# Designing a minibinder for acylneuraminate cytidylyltransferase

Our target is an acylneuraminate cytidylyltransferase from Bacteroidota, a type of enzyme that activates sialic acid. The site we are looking at brings together its N-terminus, the ends of helices, and the neighbouring loops and strands.

Here is the target: MDVIVVTQARSGSSRLPNKVLKKIQGKTLLQIHIDRIKQAQEVDDIYIATTIKKTDDVIVELANALNVKHSRGSEDDVLDRFYQTVKNINPTFIVRLTSDCPLIDPKLLDEVITQAKQQNLDYYSNVFEERYPDGQDIEVFKFSALEKAWNETTLKSDREHVTPYIRNNSSYKGGVLFKSDNHGLEQNYNHVRLTVDEPQDFEVIKKIVETLGFDKDWKTYTDYYLNNPEIKALNSAVIRNEGYQKSINQDKNN

And here is our starting binder, 63 residues long: MVTVSEFWAAIAYDPFGNLRFKSFRIRRLMRRRSGMSTSELVRLLASMDREEAERFFEELARR

Here is the predicted structure of the unmutated complex.
């Protein structure tokens, strides 16, 4: 049974240019992300999905240096980018990750994949009801679900964010097209921010990694963030999921 | 060229006896040569004694 991680990456953003090249103790943020995914035992292969823009040529160079596969596609139609990446592989499950999560937890990744397989779900993630830190978002879905979304959605926000058509038409949300569930957690850490989109986010990750290293679990990194108010204060005001909310609003206005 | 020794070096058992792969490169190679997923390989290797696993690695090394 093939399980393929597809992680989306771009060279930078307006708020943090060239973020993929930024290093902590000799490793780029992308390298930290990929090295941690490679530790997951339920993952068969890894693709970095980037764009056809020349500014993203450096991501292809990084993928080659890391000995992981890559694909290139549309900047804005990320759903198509995911579909084109995997359509000729025909995996059973796809795991969507984003490269702005350098401290993704490989054991948590294995847990989410295992549950999706065991329950034979079309979609399984920890983002229906967010209890994990921002930076641990994991979505597992069948290729058949991705293909149906690719064929059927007309919303720009669905295309930009890959999974909303699947999620919103799935059983967890009262829909009938897909069987789904949420990977829950009793304690709520959704206010913890360990993703990198802003300069202050990079400083948070840098301080954490310089102290704890590259190989701790999500809970250890989370506890350190929460127990060090000066680190938490650097980025605690940043709004989670701002980009998705903006794209939904744009769909309503068009 | 991958050797039987390299296949053995690419696996370990955790304190609970569960098999783990230590090398993404070798795991990917095992997948390609066996036609099995990672989870199928884990289940197969877990069902084998040392002599069975050695023969399996010898076969993979020849492919």
């Amino acid at each position: 049974m093939d399980v393929i991680v597809v992680t989306q990456a771009r060279s930078g953003s307006s708020r943090l240019p060239n973020k993929v090249l930024k290093k902590i103790q000799g490793k780029t943020l992308l390298q930290i992300h990929i090295d941690r995914i490679k530790q997951a035992q339920e993952v068969d292969d890894i693709y970095i999905a980037t764009t056809i823009k020349k500014t993203d040529d450096v991501i292809v160079e990084l993928a080659n240096a890391l000995n992981v596969k890559h694909s290139r596609g549309s900047e804005d139609d990320v759903l198509d980018r995911f579909y084109q990446t995997v359509k000729n592989i025909n995996p059973t499950f796809i795991v969507r990750l984003t490269s702005d999560c350098p401290l993704i937890d490989p054991k948590l990744l294995d847990e989410v994949i295992t549950q999706a397989k065991q329950q034979n779900l079309d979609y399984y993630s920890n983002v229906f009801e967010e209890r994990y830190p921002d930076g641990q978002d994991i979505e597992v879905f069948k290729f058949s679900a991705l293909e149906k979304a690719w064929n059927e959605t007309t919303l720009k926000s669905d295309r930009e964010h890959v999974t909303p058509y699947i999620r919103n038409n799935s059983s967890y949300k009262g829909g009938v097209l897909f069987k789904s569930d949420n990977h829950g957690l009793e304690q709520n850490y959704n206010h913890v921010r360990l993703t990198v989109d802003e300069p202050q986010d990079f400083e948070v990750i840098k301080k954490i990694v310089e102290t704890l290293g590259f190989d701790k679990d999500w809970k250890t990194y989370t506890d350190y963030y929460l127990n060090n108010p000066e680190i938490k204060a650097l980025n605690s005001a940043v709004i989670r999921n701002e980009g998705y909310q903006k794209s939904i609003n744009q769909d309503k206005n068009n | 060229m991958v050797t039987v020794s390299e296949f053995w070096a690419a696996i370990a058992y955790d304190p609970f006896g569960n098999l783990r792969f230590k090398s993404f490169r070798i795991r990917r190679l095992m997948r390609r040569r066996s036609g099995m997923s990672t989870s199928e390989l884990v289940r197969l290797l877990a069902s084998m004694d040392r002599e069975e696993a050695e023969r399996f690695f010898e076969e993979l090394a020849r492919r």

The heart of the site runs from target K38 and Q39 in a helix, through a loop spanning A40 to D44, into a strand carrying D45 and I46. Around it lie target M1, D2, I4, L66, N67, V68 and K117.

The structures we discuss are computed rather than measured, and every effect rests on how a structure prediction model rates the interface. Each variant is made from, and compared with, the best design so far, which we will call the baseline. Mutations are always in the binder.

## F to D at position 24, R to Q at position 28

Let's begin in the binder's second helix. F24 rests against target K38, D45 and I46, while R28 forms a salt bridge with target D45 and a hydrogen bond to the backbone of N67.

This pair is predicted to be deleterious, and the model cannot place the binder reliably. Plausibly, losing an aromatic surface and a positive charge, while bringing an acid near target D45, suits this acidic patch poorly.

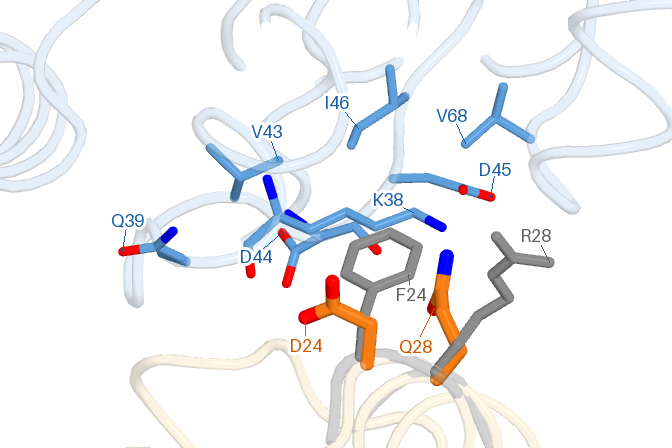
Binder F to D at position 24 and R to Q at position 28 are laid onto the baseline pose, with old side chains gray, new ones orange, and target residues including K38, D45 and I46 blue. These views use one predicted model apiece and draw its polar contacts as dashes; some don't hold up in repeat predictions, and the text doesn't count them.

## R to L at position 20, S to I at position 37

Now two polar residues become hydrophobic. Binder R20, in a strand, lies against target Q41, and binder S37, in a loop, touches target M1.

The variant is predicted to bind worse. Without a dependable pose, we have no new contacts to explain why.

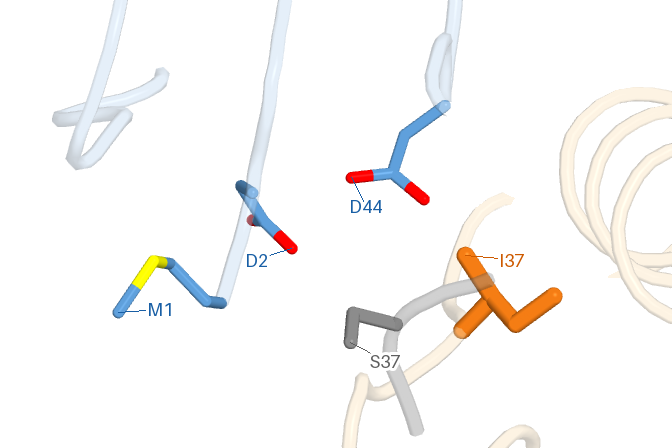
Binder S to I at position 37 is overlaid on the baseline pose beside target M1, D2 and D44.

## F to W at position 24, T to Y at position 38

What about larger side chains? Binder F24 covers target K38, D45 and I46. T38, in the binder's third helix, hydrogen bonds to target D44 through both its backbone and its side chain.

The modelled interface deteriorates, and the binder's placement becomes uncertain. Either new side chain might be too bulky, but we cannot separate their effects.

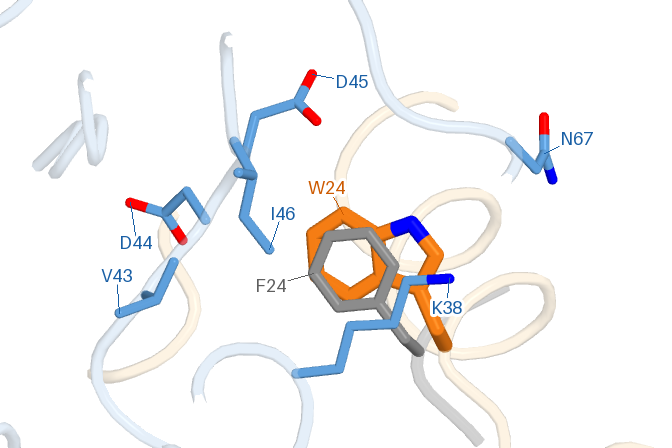
Binder F to W at position 24 is laid onto the baseline pose near target K38, D45 and I46.

## T to Y at position 38, E to M at position 40

Tyrosine again replaces binder T38, the hydrogen bonding partner of target D44. Its companion mutation removes binder E40, which only grazes target M1.

Together they are predicted to be harmful, and no clear pose emerges. Both variants containing Y38 have lost ground, which suggests, without proving, that a large ring fits badly there.

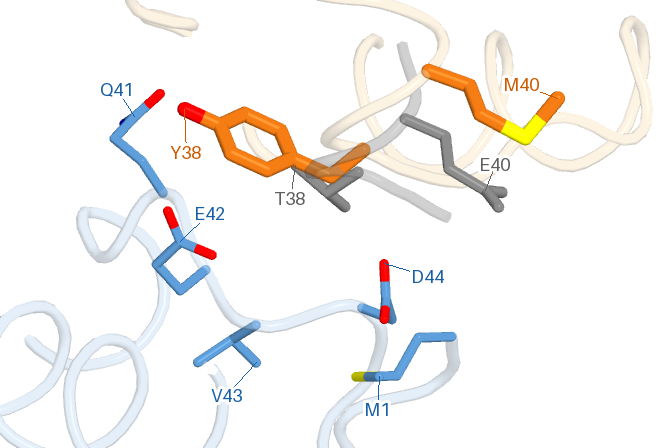
Binder T to Y at position 38 and E to M at position 40 appear with target M1, E42 and D44.

## R to K at position 27, S to Q at position 37

From the second helix, binder R27 hydrogen bonds to the backbone of target K38 and A40. Lysine keeps its charge, while glutamine lengthens binder S37, which sits against target M1.

Here the prediction is worse binding. The pose is too uncertain for contacts to tell us which mutation is responsible, and the starting design remains our baseline.

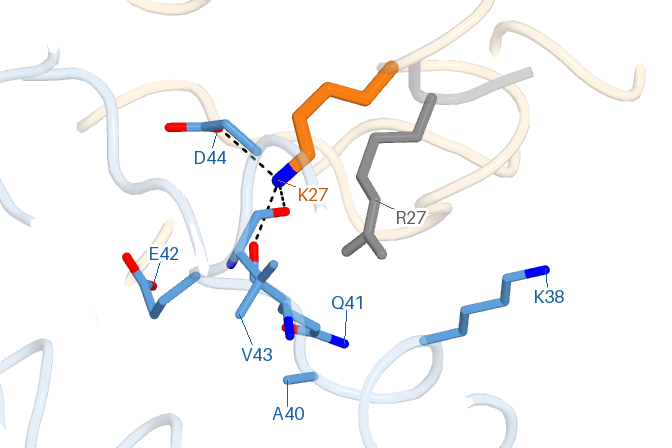
Binder R to K at position 27 is shown with target K38, A40, Q41 and V43.

## R to K at position 27, T to A at position 38

Take the same replacement of binder R27, the partner of the target backbone at K38 and A40. This time, also remove the hydroxyl with which binder T38 bonds to target D44.

The combination is predicted to be beneficial, and both mutations enter the baseline. K27 hydrogen bonds to the backbone of target A40 and V43, and A38 keeps the backbone hydrogen bond to target D44. Elsewhere, binder R31 loses its salt bridge with target D45.

So the hydroxyl appears dispensable, and lysine's compact charged tip may suit the loop's carbonyl oxygens. But notice that K27 has appeared in both a loss and a gain, so we cannot credit it alone.

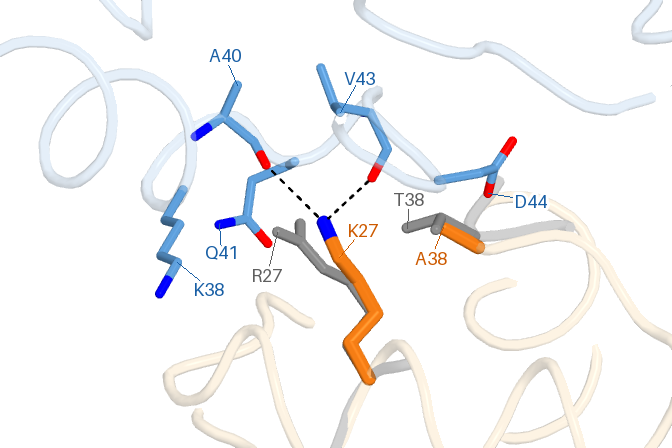
Binder R to K at position 27 and T to A at position 38 are shown with target A40, V43 and D44.

## F to E at position 24, K to Y at position 27

Next, an acid replaces binder F24, which lies over target K38, D45 and I46. A ring replaces binder K27, which bonds to the backbone of target A40 and V43.

The modelled interface deteriorates sharply, leaving no trustworthy pose. As with aspartate earlier, repulsion from target D45 is a reasonable suspicion. Tyrosine may also be unable to reach into the loop as lysine does.

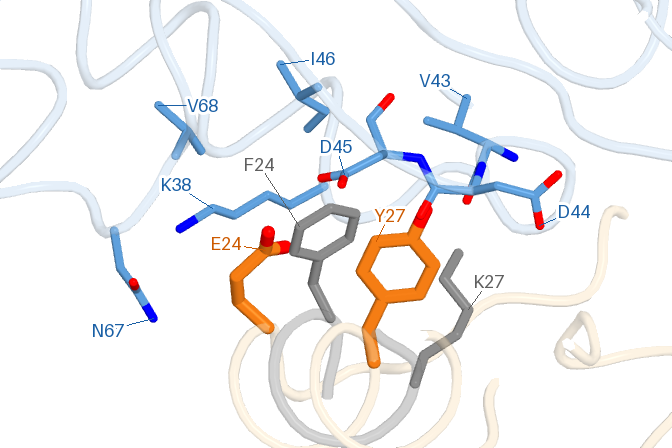
Binder F to E at position 24 and K to Y at position 27 are overlaid on the baseline pose near target K38, V43, D45 and I46.

## K to A at position 27, R to K at position 31

Binder K27 bonds to the target backbone at A40 and V43. Binder R31 forms salt bridges with target D2 and D44, and also leans on D44 and bonds to its backbone.

Shortening both is predicted to be deleterious, and the model settles on no reliable arrangement. Alanine's side chain cannot donate hydrogen bonds, and lysine may span neighbouring acids less readily than arginine. Either could matter.

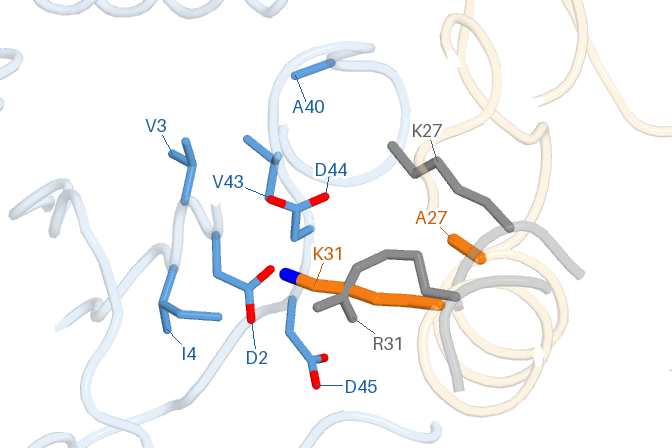
Binder K to A at position 27 and R to K at position 31 are laid onto the baseline pose beside target D2, A40, V43 and D44.

## R to Q at position 20, R to N at position 31

Here neutral amides replace binder R20, which touches target Q41, and binder R31, which pairs with target D2 and D44.

This variant is predicted to bind worse, with its position on the target unresolved. Losing positive charge beside those acids is a plausible cause, though position 20 may contribute.

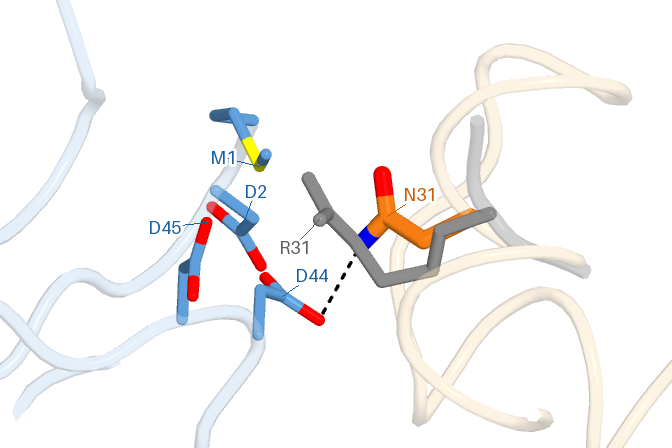
Binder R to N at position 31 appears with target M1, D2, D44 and D45.

## R to E at position 25, L to E at position 29

Now consider R25 and L29 in the binder's second helix. Neither makes a consistent contact with the target, and both become glutamate.

The modelled interface improves greatly, so we carry both mutations forward. E25 forms a salt bridge with target K38, while E29 still has no regular partner. Binder R31 gives up its salt bridge with target D44.

The tempting explanation is that reversing the charge at position 25 creates an attraction to the target lysine. Still, E29 could help indirectly, perhaps by making the helix surface more polar.

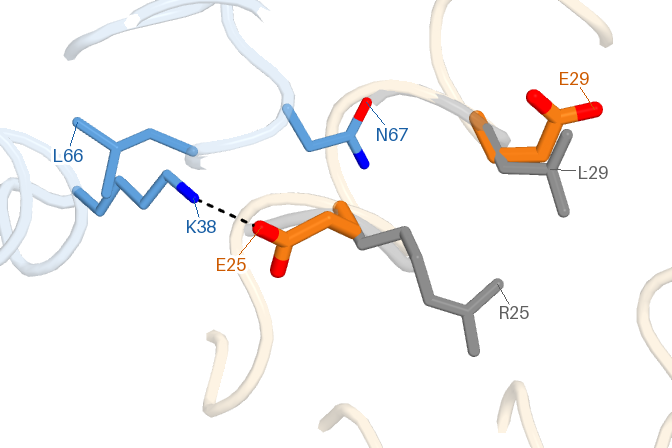
Binder R to E at position 25 and L to E at position 29 are shown with target K38, L66 and N67.

## F to V at position 21, F to Y at position 24

Binder F21, in the strand, uses its backbone to hydrogen bond to target Q41. It shrinks to valine, while binder F24, against target K38, D45 and I46, gains a hydroxyl.

The pair is predicted to be strongly deleterious. V21 retains the backbone bond, and Y24 still contacts target K38 and I46, now hydrogen bonding to D45 and the I46 backbone. Binder R28 stops packing against target D45, binder R31 switches its salt bridge from target D2 to D44, and binder A38 settles against D44.

So new hydrogen bonds guarantee nothing. The hydroxyl may disturb its neighbours, or the missing ring at position 21 may matter.

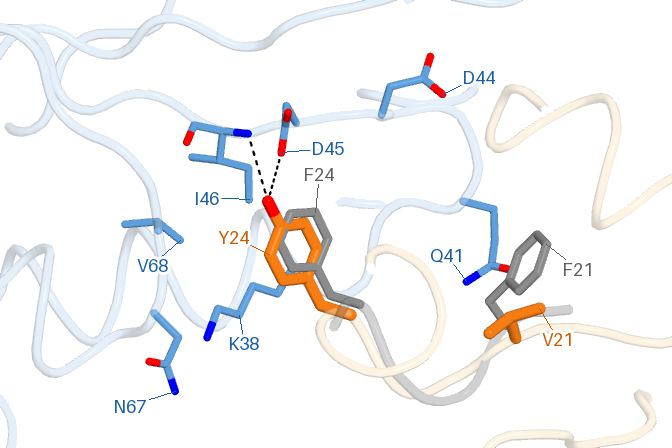
Binder F to V at position 21 and F to Y at position 24 appear with target K38, Q41, D45 and I46.

## F to V at position 21, S to T at position 37

Valine again replaces binder F21, whose backbone bonds to target Q41. Binder S37, which touches target D2 in this baseline, gains a methyl group.

Predicted binding is much worse. Both contacts survive, so they do not explain the result. With V21 shared by two large losses, we might suspect that F21 supports the binder's own fold, but neither variant isolates it.

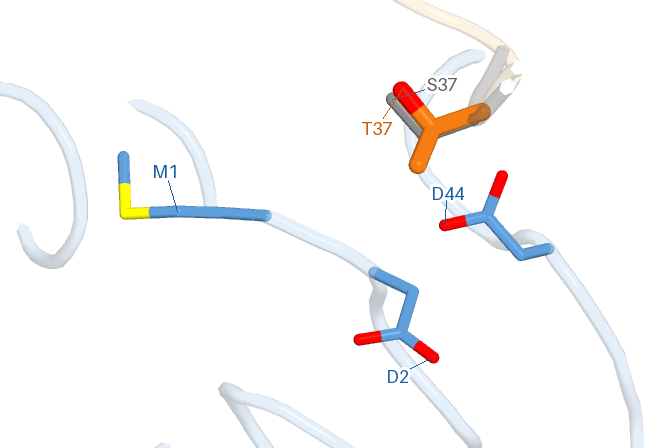
Binder S to T at position 37 is shown beside target M1, D2 and D44.

## F to Y at position 24, R to Q at position 28

We return to binder F24, over target K38, D45 and I46. Its neighbour R28 lies against target D45, forms a salt bridge with it, and hydrogen bonds to the backbone and side chain of target N67.

These mutations are predicted to be harmful. Y24 touches target K38 and I46 and bonds to the I46 backbone, while Q28 bonds to target D45 and the D44 backbone. Binder K27 loses a hydrogen bond to the backbone of target Q41, and binder R31 again leaves target D2 for D44.

Glutamine's neutral hydrogen bonds may be a poor exchange for arginine's charge and reach, although Y24 is also a suspect.

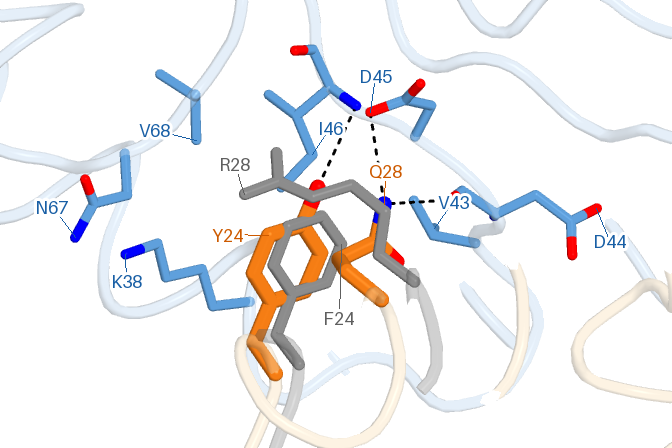
Binder F to Y at position 24 and R to Q at position 28 appear with target D44, D45, I46 and N67.

## R to K at position 28, S to Y at position 37

Suppose binder R28, the partner of target D45 and N67, becomes lysine, while binder S37, next to target D2, becomes tyrosine.

The modelled interface deteriorates markedly. K28 keeps the packing and salt bridge with target D45, but loses the bonds to N67 and sits near the like charge of target K69. Y37 contacts target M1 and D2. Binder E25 gains a hydrogen bond to target N67, and binder R31 a salt bridge with target D44.

Charge alone may be insufficient at position 28, or the binder's loop may accommodate tyrosine poorly.

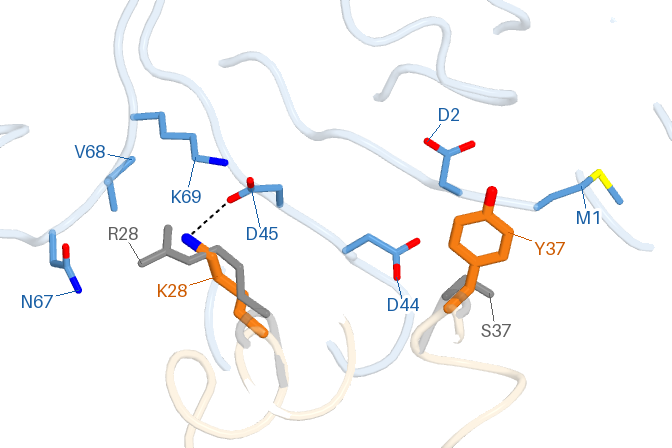
Binder R to K at position 28 and S to Y at position 37 are shown with target M1, D2, D45, N67 and K69.

## R to Y at position 31, S to L at position 39

Binder R31 forms a salt bridge with target D2 and rests on D44. Binder S39, in the third helix, only brushes target M1, E42 and K117.

Replacing them is predicted to be very harmful, and the binder has no well-defined placement. Removing positive charge beside the target's acids is again a likely factor, though leucine's role is unknown.

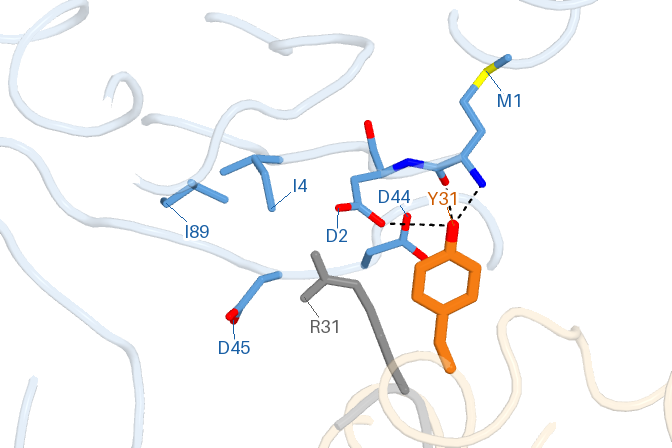
Binder R to Y at position 31 appears with target residues including D2, D44 and D45.

## What this target wants from a binder

Our best design combines R to E at position 25, R to K at position 27, L to E at position 29 and T to A at position 38. It has a confidently modelled interface and is predicted to bind far better than the start.

Here is its sequence: MVTVSEFWAAIAYDPFGNLRFKSFEIKREMRRRSGMSASELVRLLASMDREEAERFFEELARR

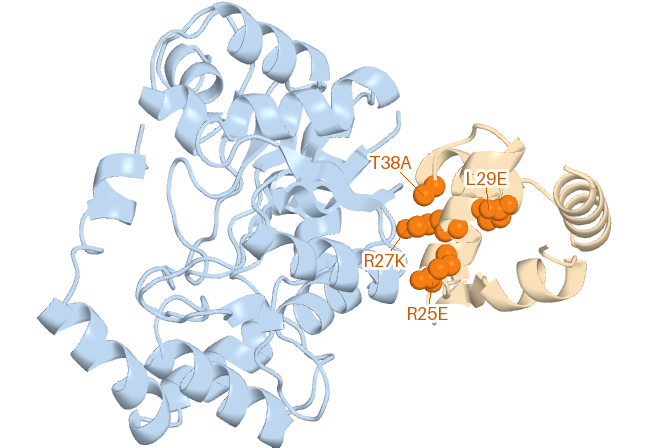
The whole final complex shows the target in pale blue and the binder in pale orange, with side chains that differ from the start as orange spheres.

What should you take away? Because the mutations come in pairs, lessons about single positions remain inferences. The predictions favor a binder helix that lays F24 across target K38, D45 and I46 and surrounds it with suitably placed charges. Binder E25 meets target K38, K27 bonds to the target loop's backbone, R28 links target D45 and N67, and R31 reaches target D2 while resting on D44.

On either side, binder F21 and A38 make backbone hydrogen bonds to target Q41 and D44, respectively, with binder R20 and S37 adding packing. Here the predictions favor keeping arginine at position 20, the ring at 21, serine at 37 and a small residue at 38.

They disfavor variants with acids or larger rings at position 24, tyrosine at 38, no positive charge at 27, or replacements for arginine at 28 and 31, even lysine. Overall, they favor a plain phenylalanine at the centre, positive side chains facing the target's acids and loop carbonyls, and a negative one beside target K38.